# Recognition of a YCII-related domain-containing protein by a nanobody

Target, a YCII-related domain-containing protein: MREYIYILKLIPRLHEEKNWTEKDEGLVRDHFVRLKEYCDEGKVITAGKTDREDDKGFGIVVFKEENDEKAEEFMKEDPAVKHGIMTAEVFSYKTALRSEK

Starting binder, a nanobody: QVQLVESGGGLVQPGGSLRLSCAASGFTISDYIMTWVRQAPGKGPEWIADIFPNGVILRDDSTKGRFTISRDNAKNTLYLQMTSLKPEDTALYYCTALKFPKSDWMIATYYRGPGTQVTVSS

This is the structural model for those sequences.
């Protein structure tokens, strides 16, 4: 198993709260629940986002996968990416430090 | 203490009906996206329906017309009315509650109940 990171960006339409629909919220729910379940199983190591909603905002998902092809598939199956409310890019990754406290 | 507790499952014949309940404590369900999900043995979770804080309902097409989500905010309880049940509806049914603070798409309050078993068999 190798470590990977995918970086997420919300599409510009959703940078303003007024533009969110219930369908968008449902996709974000599916995205979050998928990440939580994989985190509980240990496949997702950590996930988070910057505390901003503009064009400098982004999220991260650090995860384990067998190879680059599988890592790209894992990213593309994210419901938010698959249904086009977020864009994403995946990179191989190495965790240098992790706090134990 | 936060808790979701499902009830109303059981054994039922094909064509039958059940009403599932999800009683919530420790939070106000009208502030959350409330959801029913089911999971059959050996399969992944399958989303059924949502009810949003504003009352909007989204439903999966495969159970549309047979399953109806509702809530009673005064009793802090979510419901799933199921009719015309089929053997393929056999699954563990559970509710979830999810809230994103101020449209934060990755930071969420998420609660899940232990589920209630529904078995549809002759």
């Amino acid at each position: 198993m190798r470590e990977y990171i995918y970086i997420l960006k919300l599409i510009p339409r959703l940078h303003e709260e007024k533009n969110w629909t219930e369908k968008d919220e449902g996709l974000v729910r599916d995205h979050f629940v998928r990440l939580k379940e994989y985190c509980d199983e240990g496949k997702v190591i950590t996930a988070g986002k910057t505390d901003r909603e503009d064009d400098k905002g982004f999220g991260i998902v650090v995860f384990k996968e067998e190879n680059d092809e599988k890592a790209e598939e894992f990213m593309k199956e994210d419901p938010a990416v698959k249904h086009g409310i977020m864009t994403a890019e995946v990179f191989s990754y190495k965790t240098a430090l992790r706090s134990e406290k | 203490q936060v808790q979701l507790v499902e009830s109303g499952g059981g054994l039922v014949q094909p064509g039958g009906s059940l009403r599932l309940s999800c009683a919530a404590s420790g939070f106000t369900i009208s502030d959350y996206i409330m959801t029913w999900v089911r999971q059959a043995p050996g399969k992944g979770p399958e989303w059924i329906a949502d009810i949003f804080p504003n009352g909007v309902i989204l439903r999966d097409d495969s159970t549309k017309g047979r399953f109806t989500i509702s809530r009673d905010n005064a009793k802090n309880t979510l419901y799933l009315q199921m009719t015309s049940l089929k053997p393929e509806d056999t699954a563990l049914y559970y509710c979830t509650a999810l809230k994103f603070p101020k449209s934060d798409w990755m930071i969420a309050t998420y609660y899940r109940g232990p589920g209630t078993q529904v078995t549809v068999s002759s």

The site has a helical part, with target residues Glu22, Glu25, Val28, Arg29 and Phe32, and a strand part that includes target Leu8, Lys49 and Gly59. The binder's CDR1 and CDR2 loops meet the charged helical residues, while CDR3 covers the nonpolar ones and extends Trp105 and Met106 to the strands. Numbering is sequential along each chain and follows no antibody scheme.

All structures and effects on binding described here are computed, not measured. Each design is compared with the parent sequence, the best one up to that point.

## 1. I107E/A108H

Under the I107E/A108H variant, interaction with the target is predicted to be strongly disfavoured. In the parent's CDR3, Ala108 rests against target Phe32, while Ile107 has no steady partner. The edited binder cannot be placed reliably. Histidine may crowd the aromatic ring, but its effect cannot be separated from that of the glutamate.

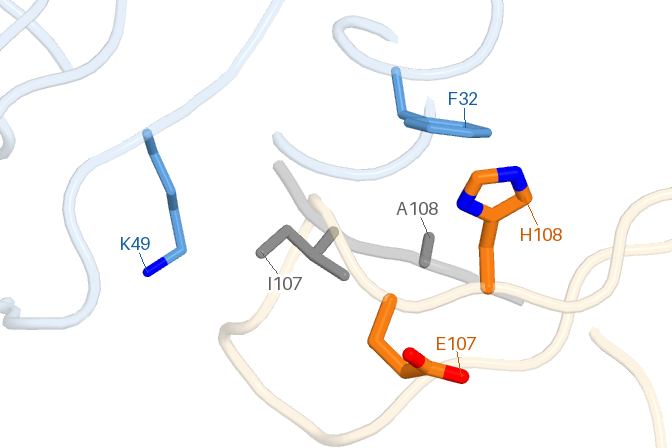
A108H and I107E near target Phe32 and Lys49, with old side chains in gray, new ones in orange and target residues in blue. These views use one predicted model apiece and draw its polar contacts as dashes; only those that persist from model to model count as bonds in the text.

## 2. F100L

The modelled complex bearing F100L is likely tighter than with the parent sequence. Phe100 in CDR3 touches target Val28 and Arg29, whereas leucine keeps only the valine, which binder Trp105 no longer reaches. These losses do not explain the gain. The edit is carried forward.

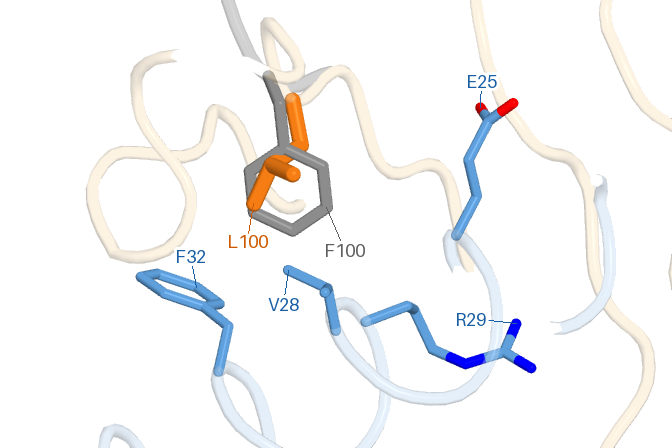
F100L beside target Glu25, Val28, Arg29 and Phe32.

## 3. T35E/A108L

T35E/A108L seems to diminish predicted affinity sharply. Thr35 in CDR1 hydrogen-bonds to target Arg29, and binder Ala108 adjoins target Phe32. Glutamate and leucine look chemically suited to these partners, yet no dependable binding geometry emerges. Both are larger than the residues they replace, so either may lack room.

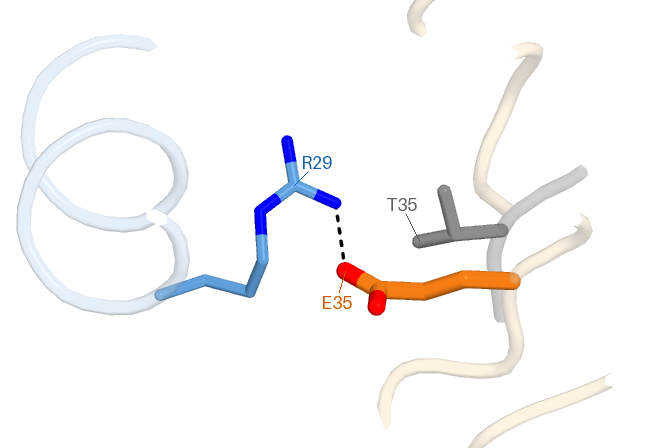
T35E beside target Arg29.

## 4. S103D/A108G

With S103D/A108G in CDR3, interaction is expected to be disfavoured. Aspartate keeps the serine's backbone hydrogen bond to target Lys49 and its contact with target Glu53, but this pairs two acids. Glycine only grazes target Phe32. Charge or the missing methyl group could be responsible, and added packing elsewhere in the loop does not compensate.

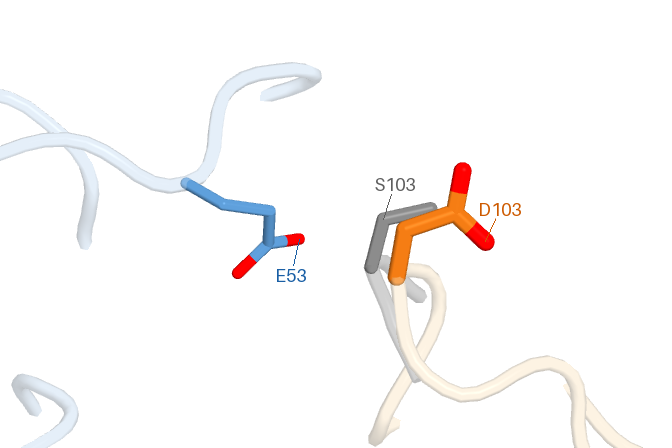
S103D beside target Glu53.

## 5. F52L/A108P

The computed complex bearing F52L/A108P is likely far looser than with the parent sequence. Phe52 in CDR2 originally lies along target Glu22 and Glu25, and binder Ala108 against target Phe32. The variant finds no reliable position, perhaps because it loses a flat ring or because proline restricts the CDR3 backbone.

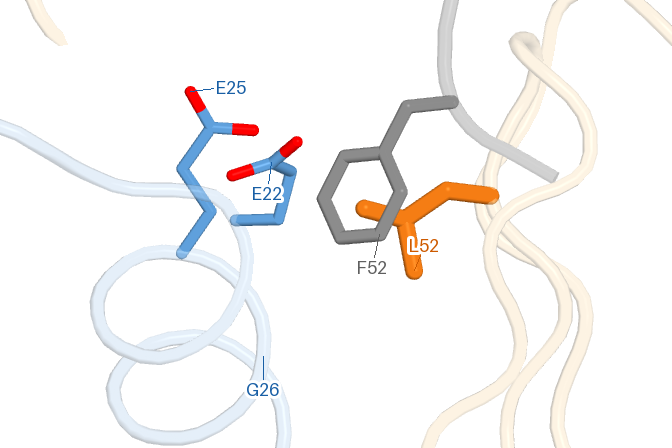
F52L beside target Glu22, Glu25 and Gly26.

## 6. N54S/L98F

N54S/L98F seems to enhance predicted affinity. In CDR2, serine preserves the asparagine's hydrogen bond to target Glu22. In CDR3, Leu98 touches target Arg29, and phenylalanine reaches target Phe32 as well. Binder Ser103 also gains a hydrogen bond to target Glu53. Aromatic packing is a plausible cause, although neither edit is tested alone. Both enter the parent sequence.

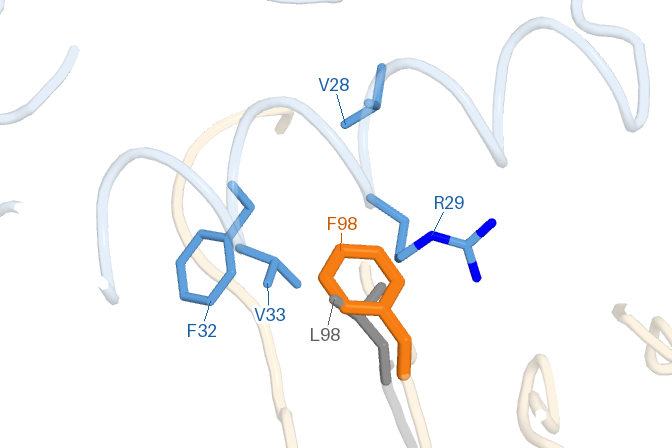
L98F among target Val28, Arg29, Phe32 and Val33.

## 7. F98Y/K102V

Under the F98Y/K102V variant, modelled interaction is disfavoured. Tyrosine covers target Arg29 and Phe32 just as phenylalanine does. Further along CDR3, Lys102 touches target Glu17 and Trp20 and forms a salt bridge with target Glu25, whereas valine makes no lasting contact. That loss may matter, though a cost from the tyrosine hydroxyl cannot be excluded.

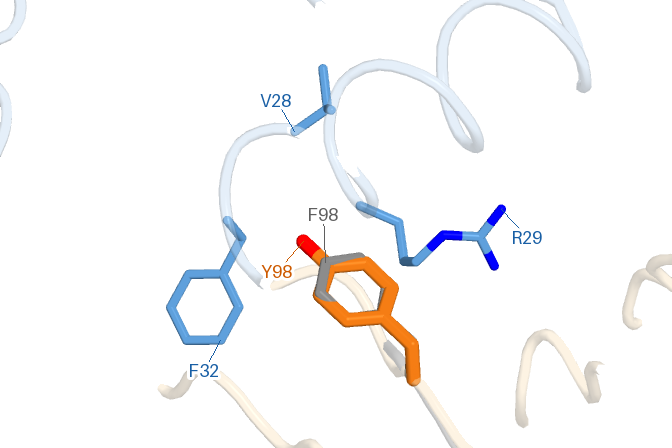
F98Y beside target Val28, Arg29 and Phe32.

## 8. F52N

The complex bearing F52N is predicted to be much looser than with the parent sequence. The CDR2 ring leans on target Glu22, and with asparagine the binder has no convincing placement. This single edit suggests that the position needs a broad nonpolar face against the glutamate's carbon chain, which a small amide cannot supply.

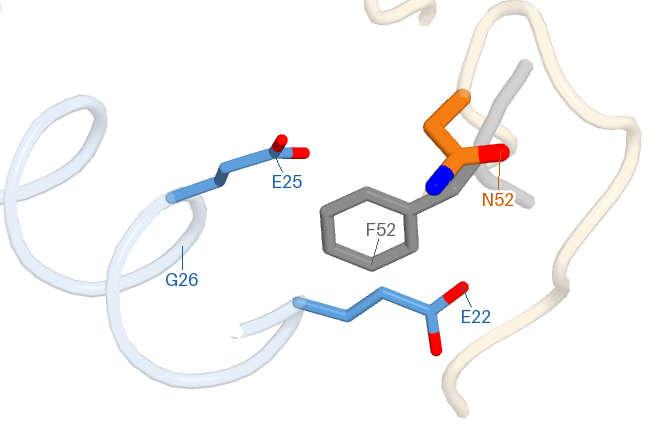
F52N beside target Glu22, Glu25 and Gly26.

## 9. K102P/M106F

K102P/M106F seems to leave predicted affinity about intact. Met106 in CDR3 contacts target Gly48, Lys49 and Gly59, and phenylalanine adds target Leu8, His31 and Leu35. Proline retains target Glu17 but gives up Trp20 and the salt bridge to Glu25, while binder Ser103 loses its hydrogen bond to target Glu53. Gains and losses may cancel, and neither edit is kept.

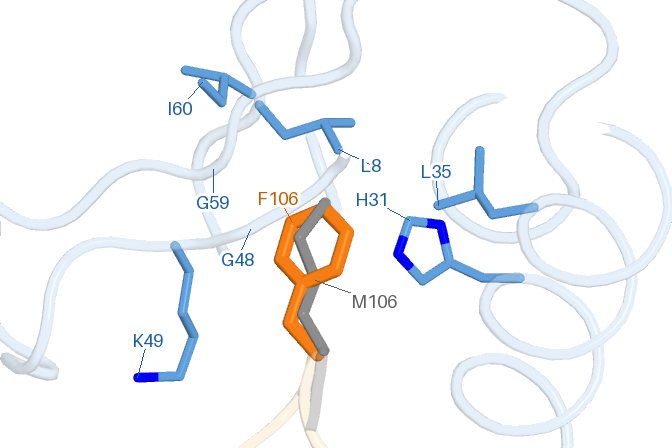
M106F among target Leu8, His31, Leu35, Gly48, Lys49, Gly59 and Ile60.

## 10. I33L/S103A

With I33L/S103A, interaction is predicted to be favoured. Position 33 in CDR1 shifts its packing from target Glu25 to Arg29. In CDR3, alanine forfeits the serine's hydrogen bond to target Glu53 and merely brushes target Glu17, while Leu100 now reaches target Trp20. The loops may settle more comfortably, through either edit. Both are carried forward.

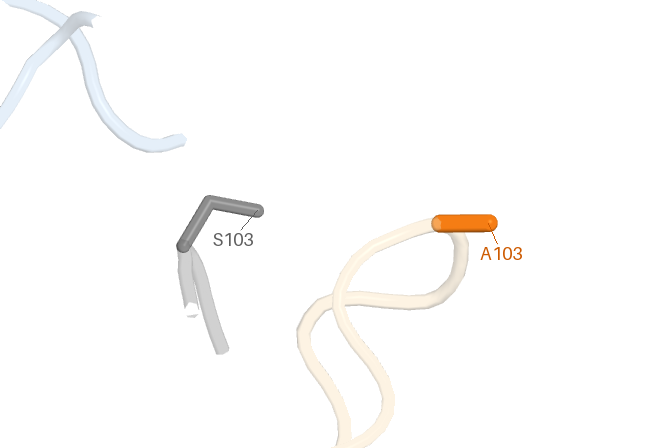
S103A, with the old binder laid onto the new pose and no target residue near enough to draw.

## 11. L33I/F52R

The modelled complex bearing L33I/F52R is likely far looser than with the parent sequence. Isoleucine keeps little of the leucine's contact with target Arg29. Binder Arg52 forms a salt bridge with target Glu25 and a hydrogen bond to the backbone of target Glu22, but it also approaches the positive charge of target Arg29. Binder Ser54 loses its own bond to target Glu22. Repulsion and poorer packing may outweigh the new polar interactions.

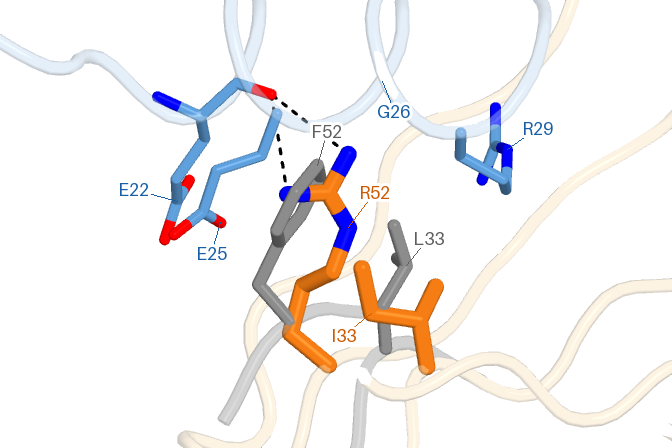
F52R and L33I beside target Glu22, Glu25, Gly26 and Arg29.

## 12. A108M

A108M seems to diminish computed affinity. Both side chains meet target Phe32, so the longer one brings CDR3 no new partner. Together with the paired edits to histidine, leucine, glycine and proline, this isolated change suggests a space best filled by a methyl group.

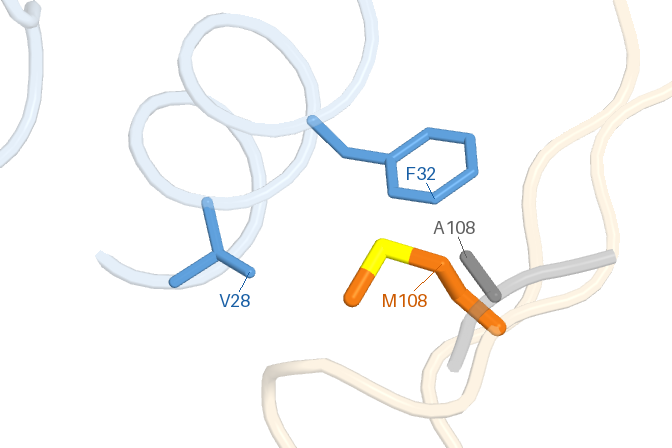
A108M beside target Val28 and Phe32.

## 13. F98D/Y110M

Under the F98D/Y110M variant, interaction is expected to be heavily disfavoured. In the parent's CDR3, Phe98 covers target Val28, Arg29 and Phe32, and Tyr110 covers target Phe32, Val33 and Lys36. Without the two rings, no trustworthy complex emerges. Burying an aspartate against a largely nonpolar patch is probably costly, though methionine may contribute.

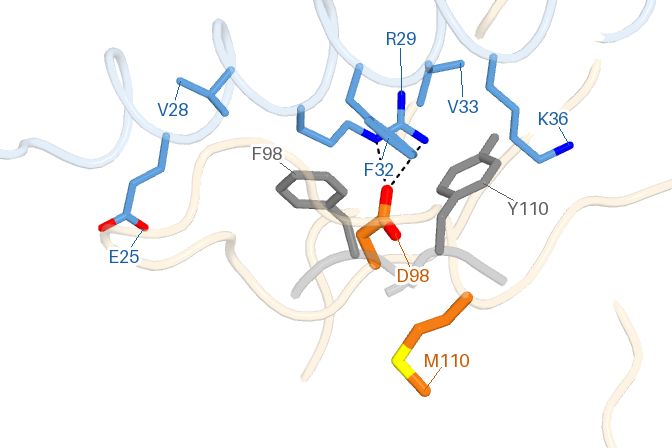
F98D and Y110M along target Glu25, Val28, Arg29, Phe32, Val33 and Lys36.

## 14. Y110R

The complex bearing Y110R is predicted to be looser than with the parent sequence. Arginine maintains the CDR3 contacts with target Phe32 and Val33 but loses target Lys36. A flexible cation is plausibly a poorer neighbour for lysine than a ring that can lie along its carbon chain.

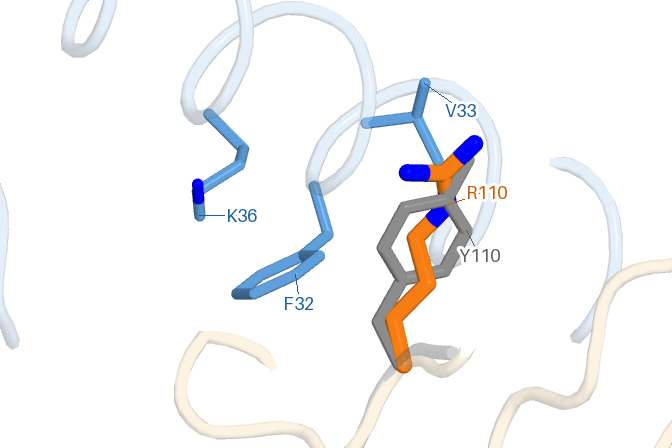
Y110R beside target Phe32, Val33 and Lys36.

## 15. D50S/A103D

D50S/A103D seems to diminish predicted affinity greatly. In CDR2, the salt bridge from Asp50 to target Arg29 becomes a hydrogen bond from serine. In CDR3, where alanine scarcely meets target Glu17, aspartate brings a like charge close to it and also touches target Glu53. A weakened attraction and a new repulsion may both contribute.

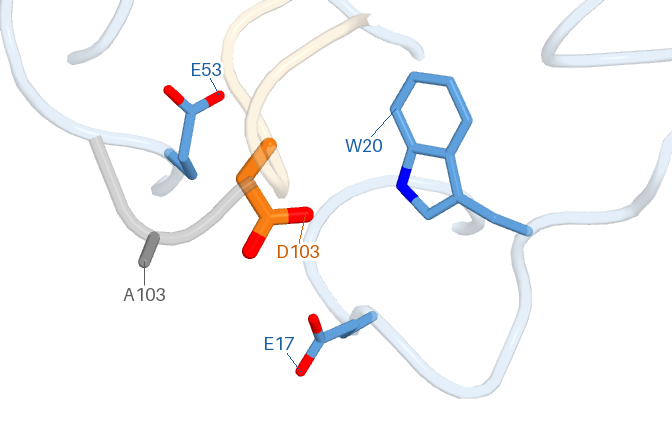
A103D near target Glu17, Trp20 and Glu53, with the old binder laid onto the new pose.

## 16. L33Q/S54E

With L33Q/S54E, computed interaction is disfavoured. Glutamine still lies against target Arg29, but glutamate replaces the serine's hydrogen bond to target Glu22 with a meeting of negative charges. This is a plausible penalty, although it is not isolated. Elsewhere, binder Lys102 regains its salt bridge to target Glu25, and binder Leu100 loses target Trp20.

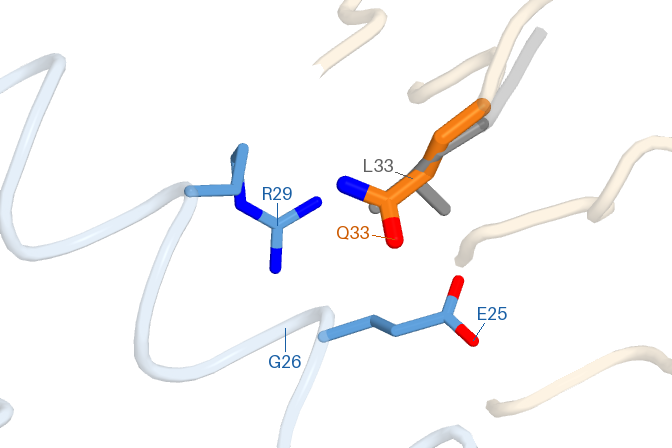
L33Q beside target Glu25, Gly26 and Arg29.

## 17. Y110V

The modelled complex bearing Y110V is likely looser than with the parent sequence. Tyrosine spans target Phe32, Val33 and Lys36, whereas valine reaches only the first. As with arginine, the result suggests that this CDR3 position benefits from a ring broad enough to bridge a helical turn.

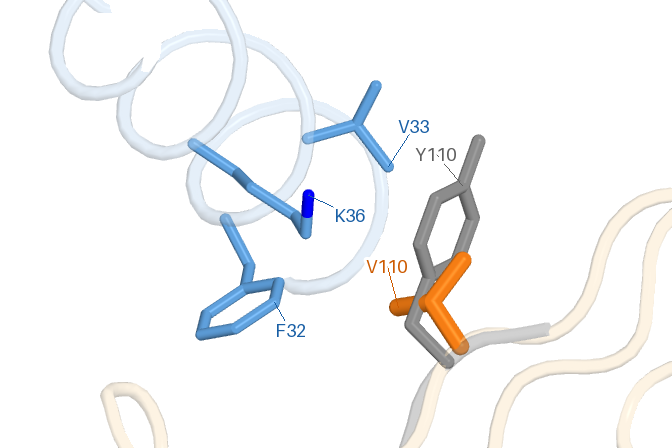
Y110V beside target Phe32, Val33 and Lys36.

## 18. L100F/K102P

L100F/K102P seems to enhance predicted affinity. In CDR3, phenylalanine adds target Glu25 to the leucine's contacts with target Trp20 and Val28. Proline touches target Glu17 and Trp20, where the parent's lysine meets only the glutamate. Binder Ala103 gains a backbone hydrogen bond to target Lys49, and binder Met106 reaches target Leu8 and His31.

Leucine is preferred in design 2, and proline belongs to a neutral pair in design 9, so the benefit appears to depend on context. Proline may shape the loop to suit the ring. Both edits are kept.

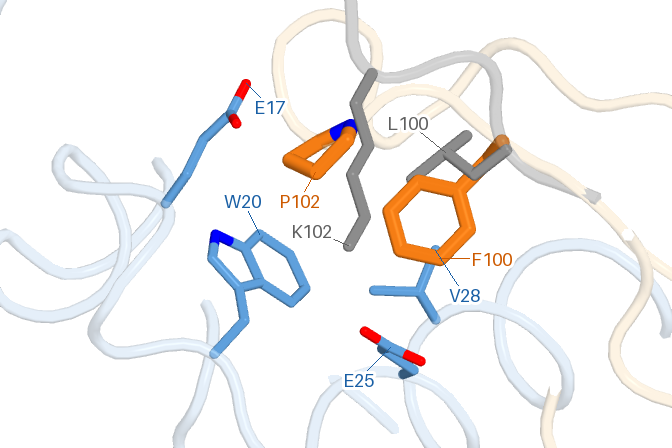
L100F and K102P beside target Glu17, Trp20, Glu25 and Val28.

## The resulting binder

The best design overall is design 18: QVQLVESGGGLVQPGGSLRLSCAASGFTISDYLMTWVRQAPGKGPEWIADIFPSGVILRDDSTKGRFTISRDNAKNTLYLQMTSLKPEDTALYYCTAFKFPPADWMIATYYRGPGTQVTVSS

It differs from the start by I33L/N54S/L98F/K102P/S103A, with position 100 back at phenylalanine. Its predicted binding is far better than that of the starting nanobody, and its interface is modelled with confidence.

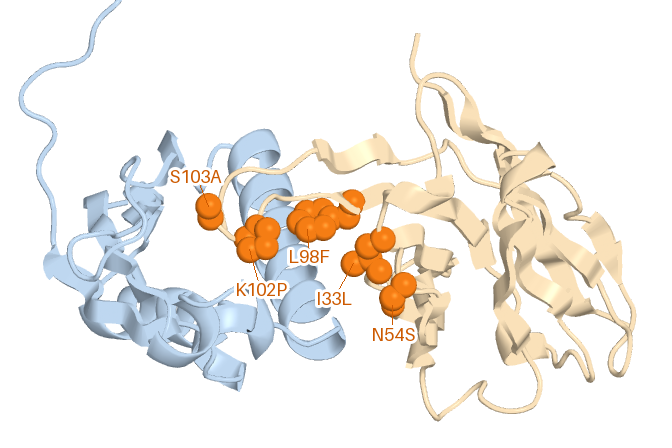
The whole final complex, with the target pale blue, the binder pale orange and side chains that differ from the start as orange spheres.

## What this target wants from a binder

The predictions favour aromatic cover around target Phe32, supplied by binder Phe98 and Tyr110, with a small alanine at 108. At target Arg29, they favour a salt bridge from binder Asp50, a hydrogen bond from binder Thr35 and packing from binder Leu33. Target Glu22 is best met by phenylalanine at binder position 52 and a neutral hydrogen-bonding residue at 54. Binder Phe100 and Pro102 are favoured together against target Trp20. Binder Trp105 and Met106 cover the strands, although the tryptophan is never varied.

Single edits give the clearest support for keeping binder Phe52, Ala108 and Tyr110. Paired edits argue, less directly, against acids at binder positions 54 and 103, which face target glutamates, and at 35, 98 and 107. Extra bulk or a new salt bridge does not by itself improve predicted binding, and the favoured side chains appear to suit both the available space and the neighbouring charges.